Researcher: The target is the ribosomal protein bS18 alanine N-acetyltransferase from Secundilactobacillus. The site spans several strands and their neighbouring loops.

Target: MAAELTFQLLTVEEKRQNQLPKQIYQIADAAYPAGSPWKVQAFRSELNRPDSQYLVARQGKQLVGFLAATQVLDQVDITNVAVLPNVQRQHVGTQLFQTWFATLEQGNQVFLEVRQSNQKAIGLYQSLGFARIGERKNYYRDPEEDAILMMKQV

Starting minibinder: SLLERLRNGLGLNDEEYRLIQEIREEHIIKKTKEGLKELDKIKDPKEFAKLVEKLSIALSVMKAYSERKELYKKFKKLLEKKVKEAEKQ

Backbone model:
């Protein structure tokens, strides 16, 4: 019997928990084909920023995914989204975004970058109301690849 | 505008990306200034506190704008003054 999926926008106190950066790193490392794009200390630094938002997905007590963003007034930038492979069939990515959008105000502009080759993620973002607005040549490394720039008006 | 060119799918080189970041920074500065003025119009203490929190976050980010340190200091002092005035009520 699978434990219930839950979603939580972390408070400032919860973002400061000592073990959280490593837990976030482990999810990213398992989810991305080339491993985590950031080291543990980079996640710790972002979690400590006053402008950061972390929405986490849990199955029971286990962290299974997260969405990370920074927000300054009406400008919002998604920095990382990762879901463990073993829960991908449960639409955790979609639920992370939908739960997070409910916390945003009308008029917020949400930006993200995604690898040009990642058609699955691009399709998901389009279904969530993101539109392609441009590209950045050779933005990604390992391997080198263009980024697609996408934006949603909330 | 650069935002319109971005929305039309134009590719960005490093210089164009930097210009967009500068435009977004100026937007944040403008919105911070507007928010500081708006505090004088808010009667609801909860809405006042929410805007103060948003402005405090914006100021913490503006502190990193290396060419904007005097503006950061000015806005921070003004925010602190408005909060103190509201607490006396």
């Amino acid at each position: 019997m699978a434990a219930e999926l839950t979603f939580q926008l972390l408070t400032v106190e919860e973002k400061r928990q000592n073990q959280l950066p490593k837990q976030i790193y482990q999810i990213a490392d398992a989810a991305y084909p080339a491993g985590s794009p950031w080291k543990v200390q980079a996640f710790r630094s972002e979690l400590n920023r006053p402008d950061s938002q972390y929405l986490v997905a849990r199955q029971g007590k286990q962290l299974v995914g997260f969405l990370a963003a920074t927000q300054v007034l009406d400008q919002v930038d998604i920095t990382n989204v990762a879901v463990l492979p073993n829960v991908q069939r449960q639409h955790v990515g979609t639920q992370l975004f939908q739960t997070w959008f409910a916390t945003l105000e009308q008029g917020n502009q949400v930006f993200l970058e995604v690898r040009q080759s990642n058609q699955k993620a691009i399709g998901l973002y389009q279904s969530l109301g993101f539109a392609r607005i441009g590209e950045r040549k050779n933005y990604y490394r390992d391997p080198e690849e263009d980024a697609i720039l996408m934006m949603k008006q909330v | 505008s650069l935002l319109e060119r971005l929305r039309n799918g134009l590719g960005l080189n490093d210089e164009e990306y930097r210009l967009i970041q500068e435009i977004r920074e100026e937007h944040i500065i403008k919105k911070t200034k507007e928010g500081l003025k708006e505090l004088d119009k808010i009667k609801d203490p909860k809405e006042f506190a929410k805007l103060v929190e948003k402005l405090s976050i914006a100021l913490s980010v503006m502190k990193a704008y290396s060419e904007r340190k005097e503006l950061y200091k000015k806005f921070k002092k003004l925010l602190e003054k408005k909060v103190k005035e509201a607490e006396k009520q």

Modeller: Every structure here is computed, and every verdict on binding rests on a predicted interface rather than a measurement. Each mutant is compared with the running best, initially the starting design.

Researcher: What does changing binder Leu6 to Lys and Lys54 to Tyr do?

Modeller: Predicted binding is greatly reduced, and no reliable pose emerges. Leu6 grazes target Ile133, while Lys54, in helix 2, forms a salt bridge with target Glu105 that tyrosine cannot make. Either replacement could be responsible.

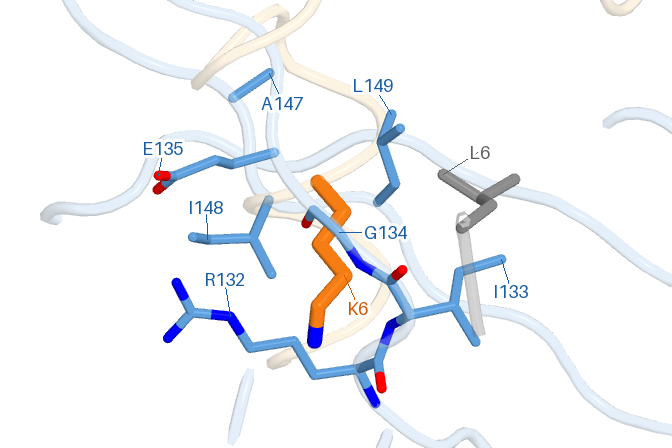
Leu6 to Lys, overlaid on the earlier pose near target Ile133 and Leu149, with the old side chain gray, the new orange and target residues blue. The close-ups each come from a single predicted structure, whose polar contacts are dashed; the discussion ignores those that don't recur across predictions.

Researcher: And Arg7 to Tyr, Arg24 to Ala and Ser60 to Asp?

Modeller: Together they are predicted to impair binding, leaving the pose uncertain. Arg7 has no stable contact and Ser60 only brushes target Pro50. Arg24, in helix 1, hydrogen-bonds to target Gln75, pairs with Asp77 and packs against Phe111, so its loss is the likeliest cause.

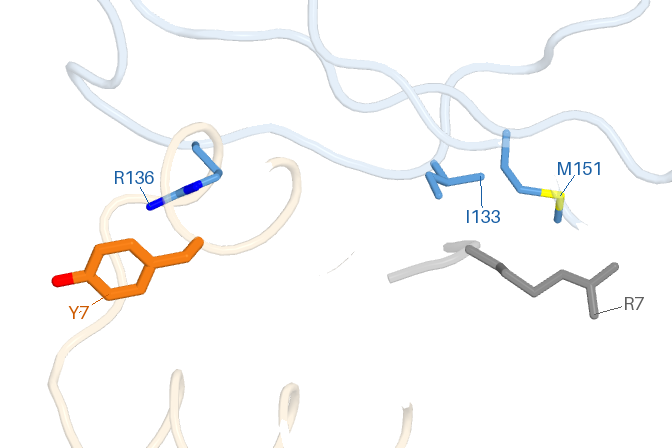
Arg7 to Tyr, overlaid on the earlier pose near target Ile133, Arg136 and Met151.

Researcher: What about Leu12 to Gly with Lys31 to Pro?

Modeller: This is predicted to be very damaging, with no dependable pose. Leu12, in a loop, makes a backbone hydrogen bond with target Glu135, and Lys31 skims target Leu73 and Asp74. Glycine may loosen the loop, and proline may distort helix 1.

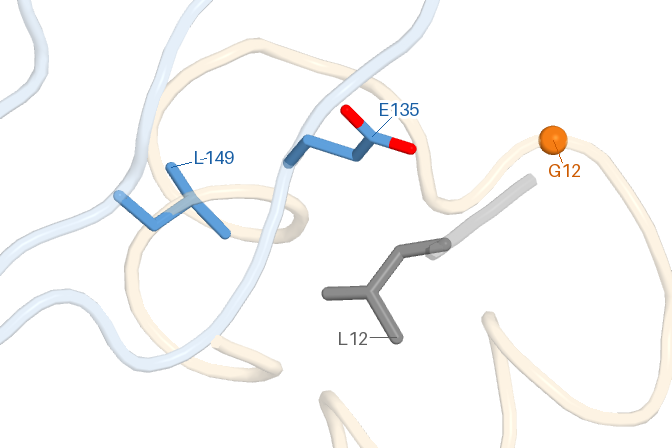
Leu12 to Gly, overlaid on the earlier pose near target Glu135 and Leu149.

Researcher: Tyr17 to Phe?

Modeller: Predicted binding is essentially unchanged, so the starting design stays. Both rings rest against target Arg136 from helix 1, suggesting that the hydroxyl is dispensable.

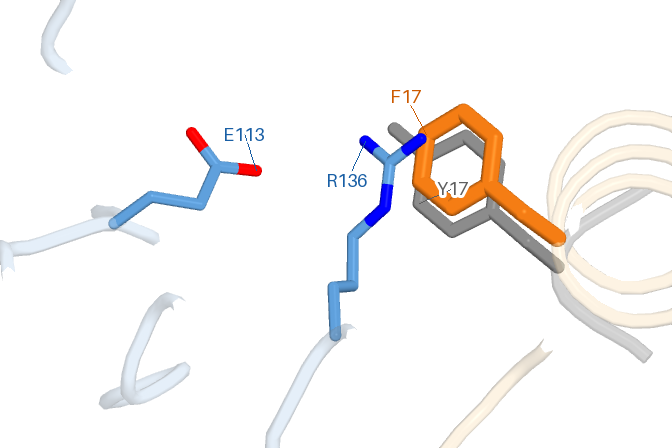
Tyr17 to Phe, with target Glu113 and Arg136.

Researcher: How does Leu10 to Phe fare?

Modeller: It is predicted to improve binding and becomes the running best. In this loop, leucine lightly touches target Ile133, Gly134 and Glu135, and phenylalanine just Ile133 and Gly134. Those contacts do not explain the gain.

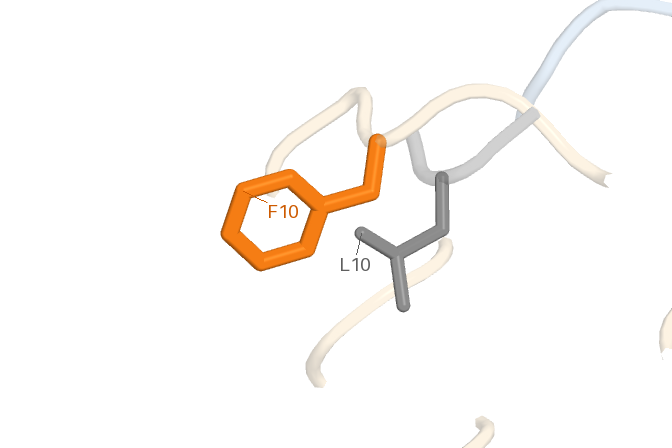
Leu10 to Phe, with no target residue close enough to draw.

Researcher: Tyr17 to Arg, Ala58 to His and Ser60 to Ile?

Modeller: They are expected to reduce affinity sharply, and the binder has no convincing placement. Tyr17 lies against target Arg136, Ala58 against Leu73, and Ser60 at the edge of Pro50. Histidine might crowd Leu73, but the effects cannot be separated.

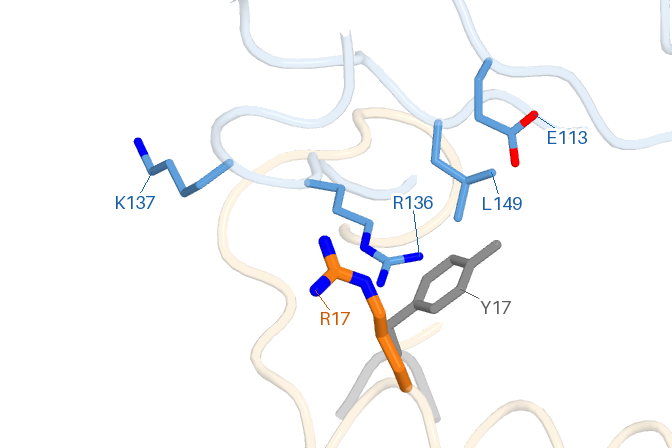
Tyr17 to Arg, overlaid on the earlier pose near target Glu113 and Arg136.

Researcher: Phe10 to Met, Asp14 to Ala and Tyr17 to His?

Modeller: The combination is predicted to be very harmful. His17 still packs on target Arg136, but Ala14 gives up the aspartate's salt bridge to it, and Met10 loses the light contact with Ile133 and Gly134. The binder shifts, taking its Ile57 off target Pro50. Weaker anchoring of the loop may contribute.

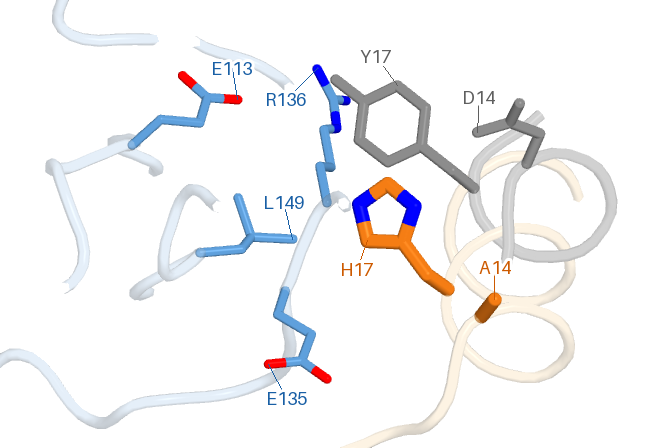
Tyr17 to His and Asp14 to Ala, with target Glu135 and Arg136.

Researcher: What follows from Leu6 to Tyr with Ala58 to Ser?

Modeller: They are predicted to be tolerated but are not kept. Tyr6 loses leucine's packing on target Ile133, while the small Ser58 still fits against Leu73. Binder Lys50 gains a salt bridge with target Glu105, perhaps compensating.

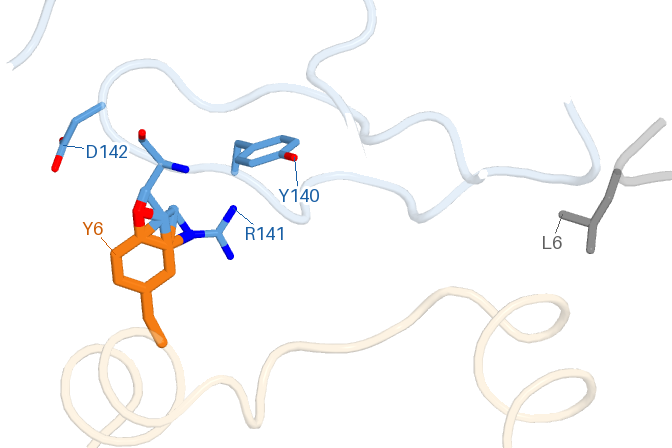
Leu6 to Tyr, with the old binder overlaid on the new pose, near target Tyr140, Arg141 and Asp142.

Researcher: And Lys54 to Arg alone?

Modeller: Predicted binding is reduced. Arginine keeps the salt bridge with target Glu105, and binder Lys50 adds its own, so the contacts leave the decline unexplained. Preserving charge is apparently not enough here.

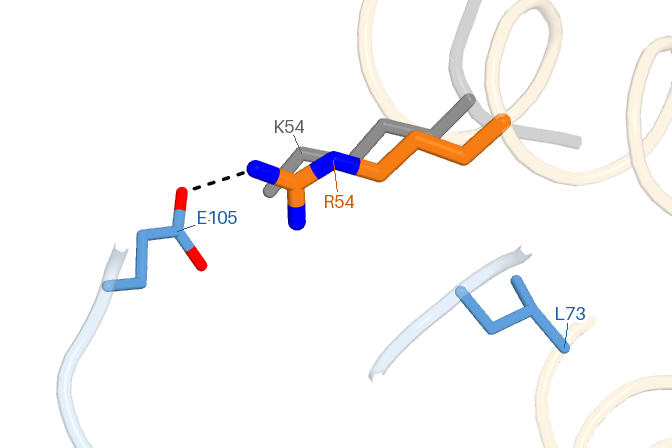
Lys54 to Arg, with target Leu73 and Glu105.

Researcher: Leu12 to Asn with Tyr17 to Arg?

Modeller: This mutant is predicted to be harmless, without displacing the running best. The backbone bond to target Glu135 disappears, and the pose moves, separating binder Ile57 from target Pro50. Arg17 packs on target Arg136 despite their like charges, so it is unlikely to explain the earlier triple mutant by itself.

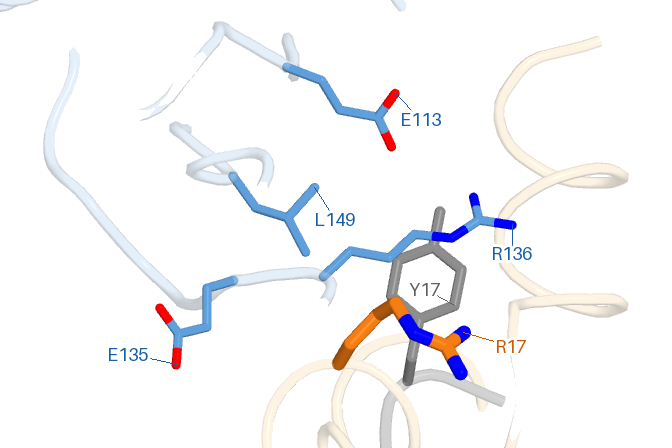
Tyr17 to Arg, with target Glu113, Glu135 and Arg136.

Researcher: What about Leu3 to Pro and Thr32 to Ile?

Modeller: The pair is expected to enhance affinity and is carried forward. Position 3 has no lasting contact either way, and position 32, in helix 1, still only grazes target Leu73. The benefit may come from a shifted pose, in which helix 2 packs Met62 on target Val72 and Tyr65 on Arg49.

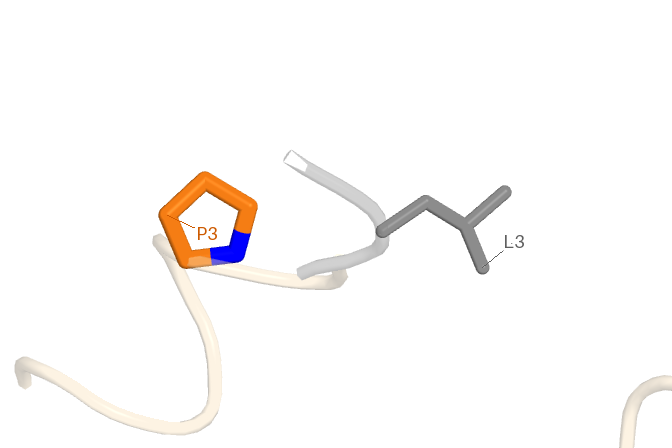
Leu3 to Pro, with the old binder overlaid on the new pose and no target residue close enough to draw.

Researcher: Arg7 to Leu, Leu12 to Asp and Phe75 to Leu?

Modeller: These are predicted to be advantageous, giving a new running best. Leu12, without a steady partner by now, becomes an aspartate that forms a salt bridge with target Arg136. As the pose adjusts, binder Arg5 pairs with target Glu113. Binder positions 7 and 75 stay out of steady contact. Charge matching plausibly helps, though no replacement is isolated.

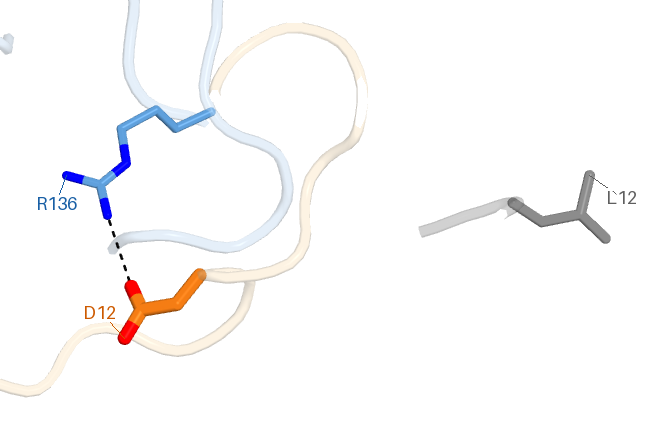
Leu12 to Asp, with the old binder overlaid on the new pose, beside target Arg136.

Researcher: Pro3 to Phe with Leu7 to Lys?

Modeller: Predicted binding is about the same, so neither is kept. Both sites go from no stable contact to some: Phe3 packs on target Met151 and Gln153, and Lys7 brushes Arg132 and Ile133. In the shifted pose, binder Tyr65 hydrogen-bonds to target Arg49 and binder Glu16 escapes the like-charged Glu135, but Arg5 loses its salt bridge. These changes may cancel.

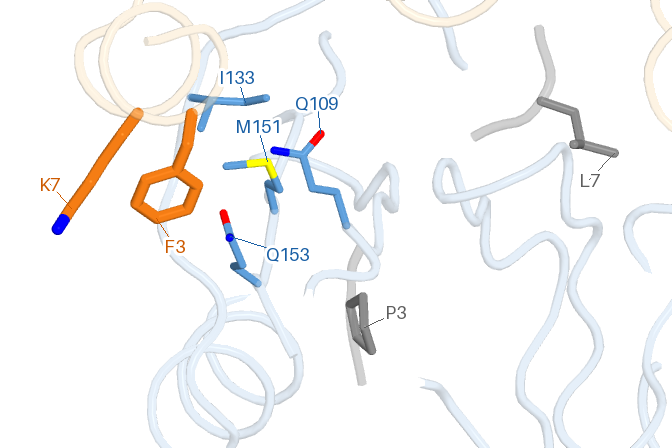
Pro3 to Phe and Leu7 to Lys, with the old binder overlaid on the new pose, near target Ile133, Met151 and Gln153.

Researcher: Leu7 to Phe and Arg24 to Val?

Modeller: They are predicted to impair binding severely. Position 7 remains unengaged, while the short, neutral Val24 merely skims target Gln75, giving up arginine's hydrogen bond there and its contacts with Asp77 and Phe111. The binder moves, and Arg5 and Met62 lose their partners. Suspicion again falls on losing Arg24.

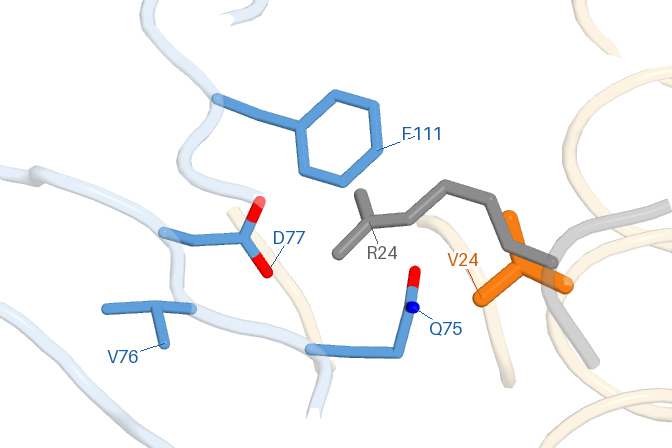
Arg24 to Val, with target Gln75, Asp77 and Phe111.

Researcher: Arg5 to Glu?

Modeller: The reversal is predicted to be tolerated, though it is not adopted. It removes arginine's hydrogen bond to the backbone of target Ile78, and its packing and salt bridge with Glu113. The pose shifts, breaking Asp12's salt bridge, and Tyr17 replaces binder Ile20 against target Leu149. These loop contacts seem expendable.

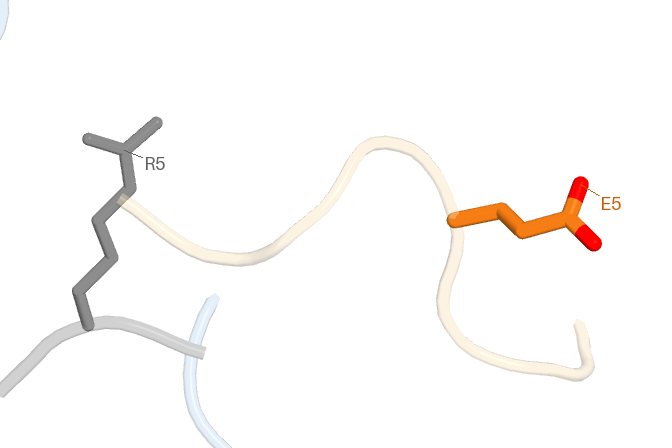
Arg5 to Glu, with the old binder overlaid on the new pose and no target residue close enough to draw.

Researcher: Phe10 to Asn with Ala64 to Lys?

Modeller: Predicted binding is effectively unchanged, and the running best stands. Phe10, now packing on target Arg141, gives way to an asparagine that hydrogen-bonds to the backbones of Asn138 and Tyr139. Position 64, in helix 2, stays unengaged. Binder Pro3 gains a hydrogen bond to target Tyr32 and packing on Ile78 and Leu112, without net benefit.

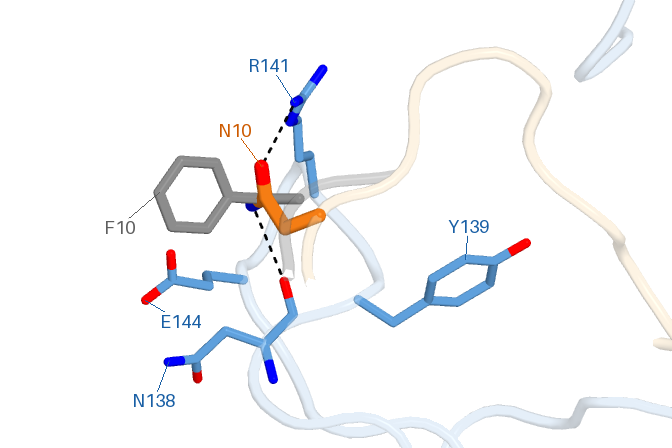
Phe10 to Asn, with target Asn138, Tyr139 and Arg141.

Researcher: Which design is best overall?

Modeller: The one carrying Leu3 to Pro, Arg7 to Leu, Leu10 to Phe, Leu12 to Asp, Thr32 to Ile and Phe75 to Leu. Its predicted binding is far better than the start's, with a confidently modelled interface.

Final design: SLPERLLNGFGDNDEEYRLIQEIREEHIIKKIKEGLKELDKIKDPKEFAKLVEKLSIALSVMKAYSERKELYKKLKKLLEKKVKEAEKQ

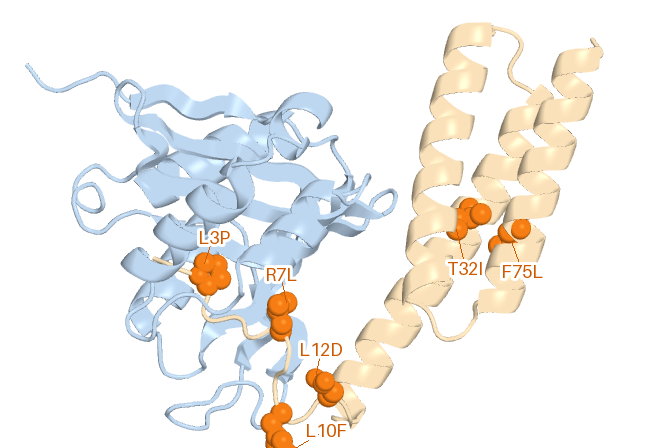
The final complex, with the target pale blue, the binder pale orange and side chains differing from the start as orange spheres.

Researcher: What does this target want from a binder?

Modeller: The predictions favor a long, positive Arg24 reaching target Gln75, Asp77 and Phe111, with His27 and Ile28 alongside, against target Asp74, Gln75 and Val72. On helix 2, they favor lysine at 54 facing target Glu105, a small residue at 58 against Leu73, and packing from Ile57, Val61, Met62 and Tyr65 across target Arg49 to Asp51 and Val72. Around target Arg136 and Lys137, they favor aspartates at 12 and 14 and accept several large side chains at 17. Phenylalanine suits position 10, although the loop's contacts vary with the pose. They argue against shortening Arg24 or replacing Lys54 and, less certainly because other replacements accompany them, against bulk at 58, proline within helix 1 and losing Asp14.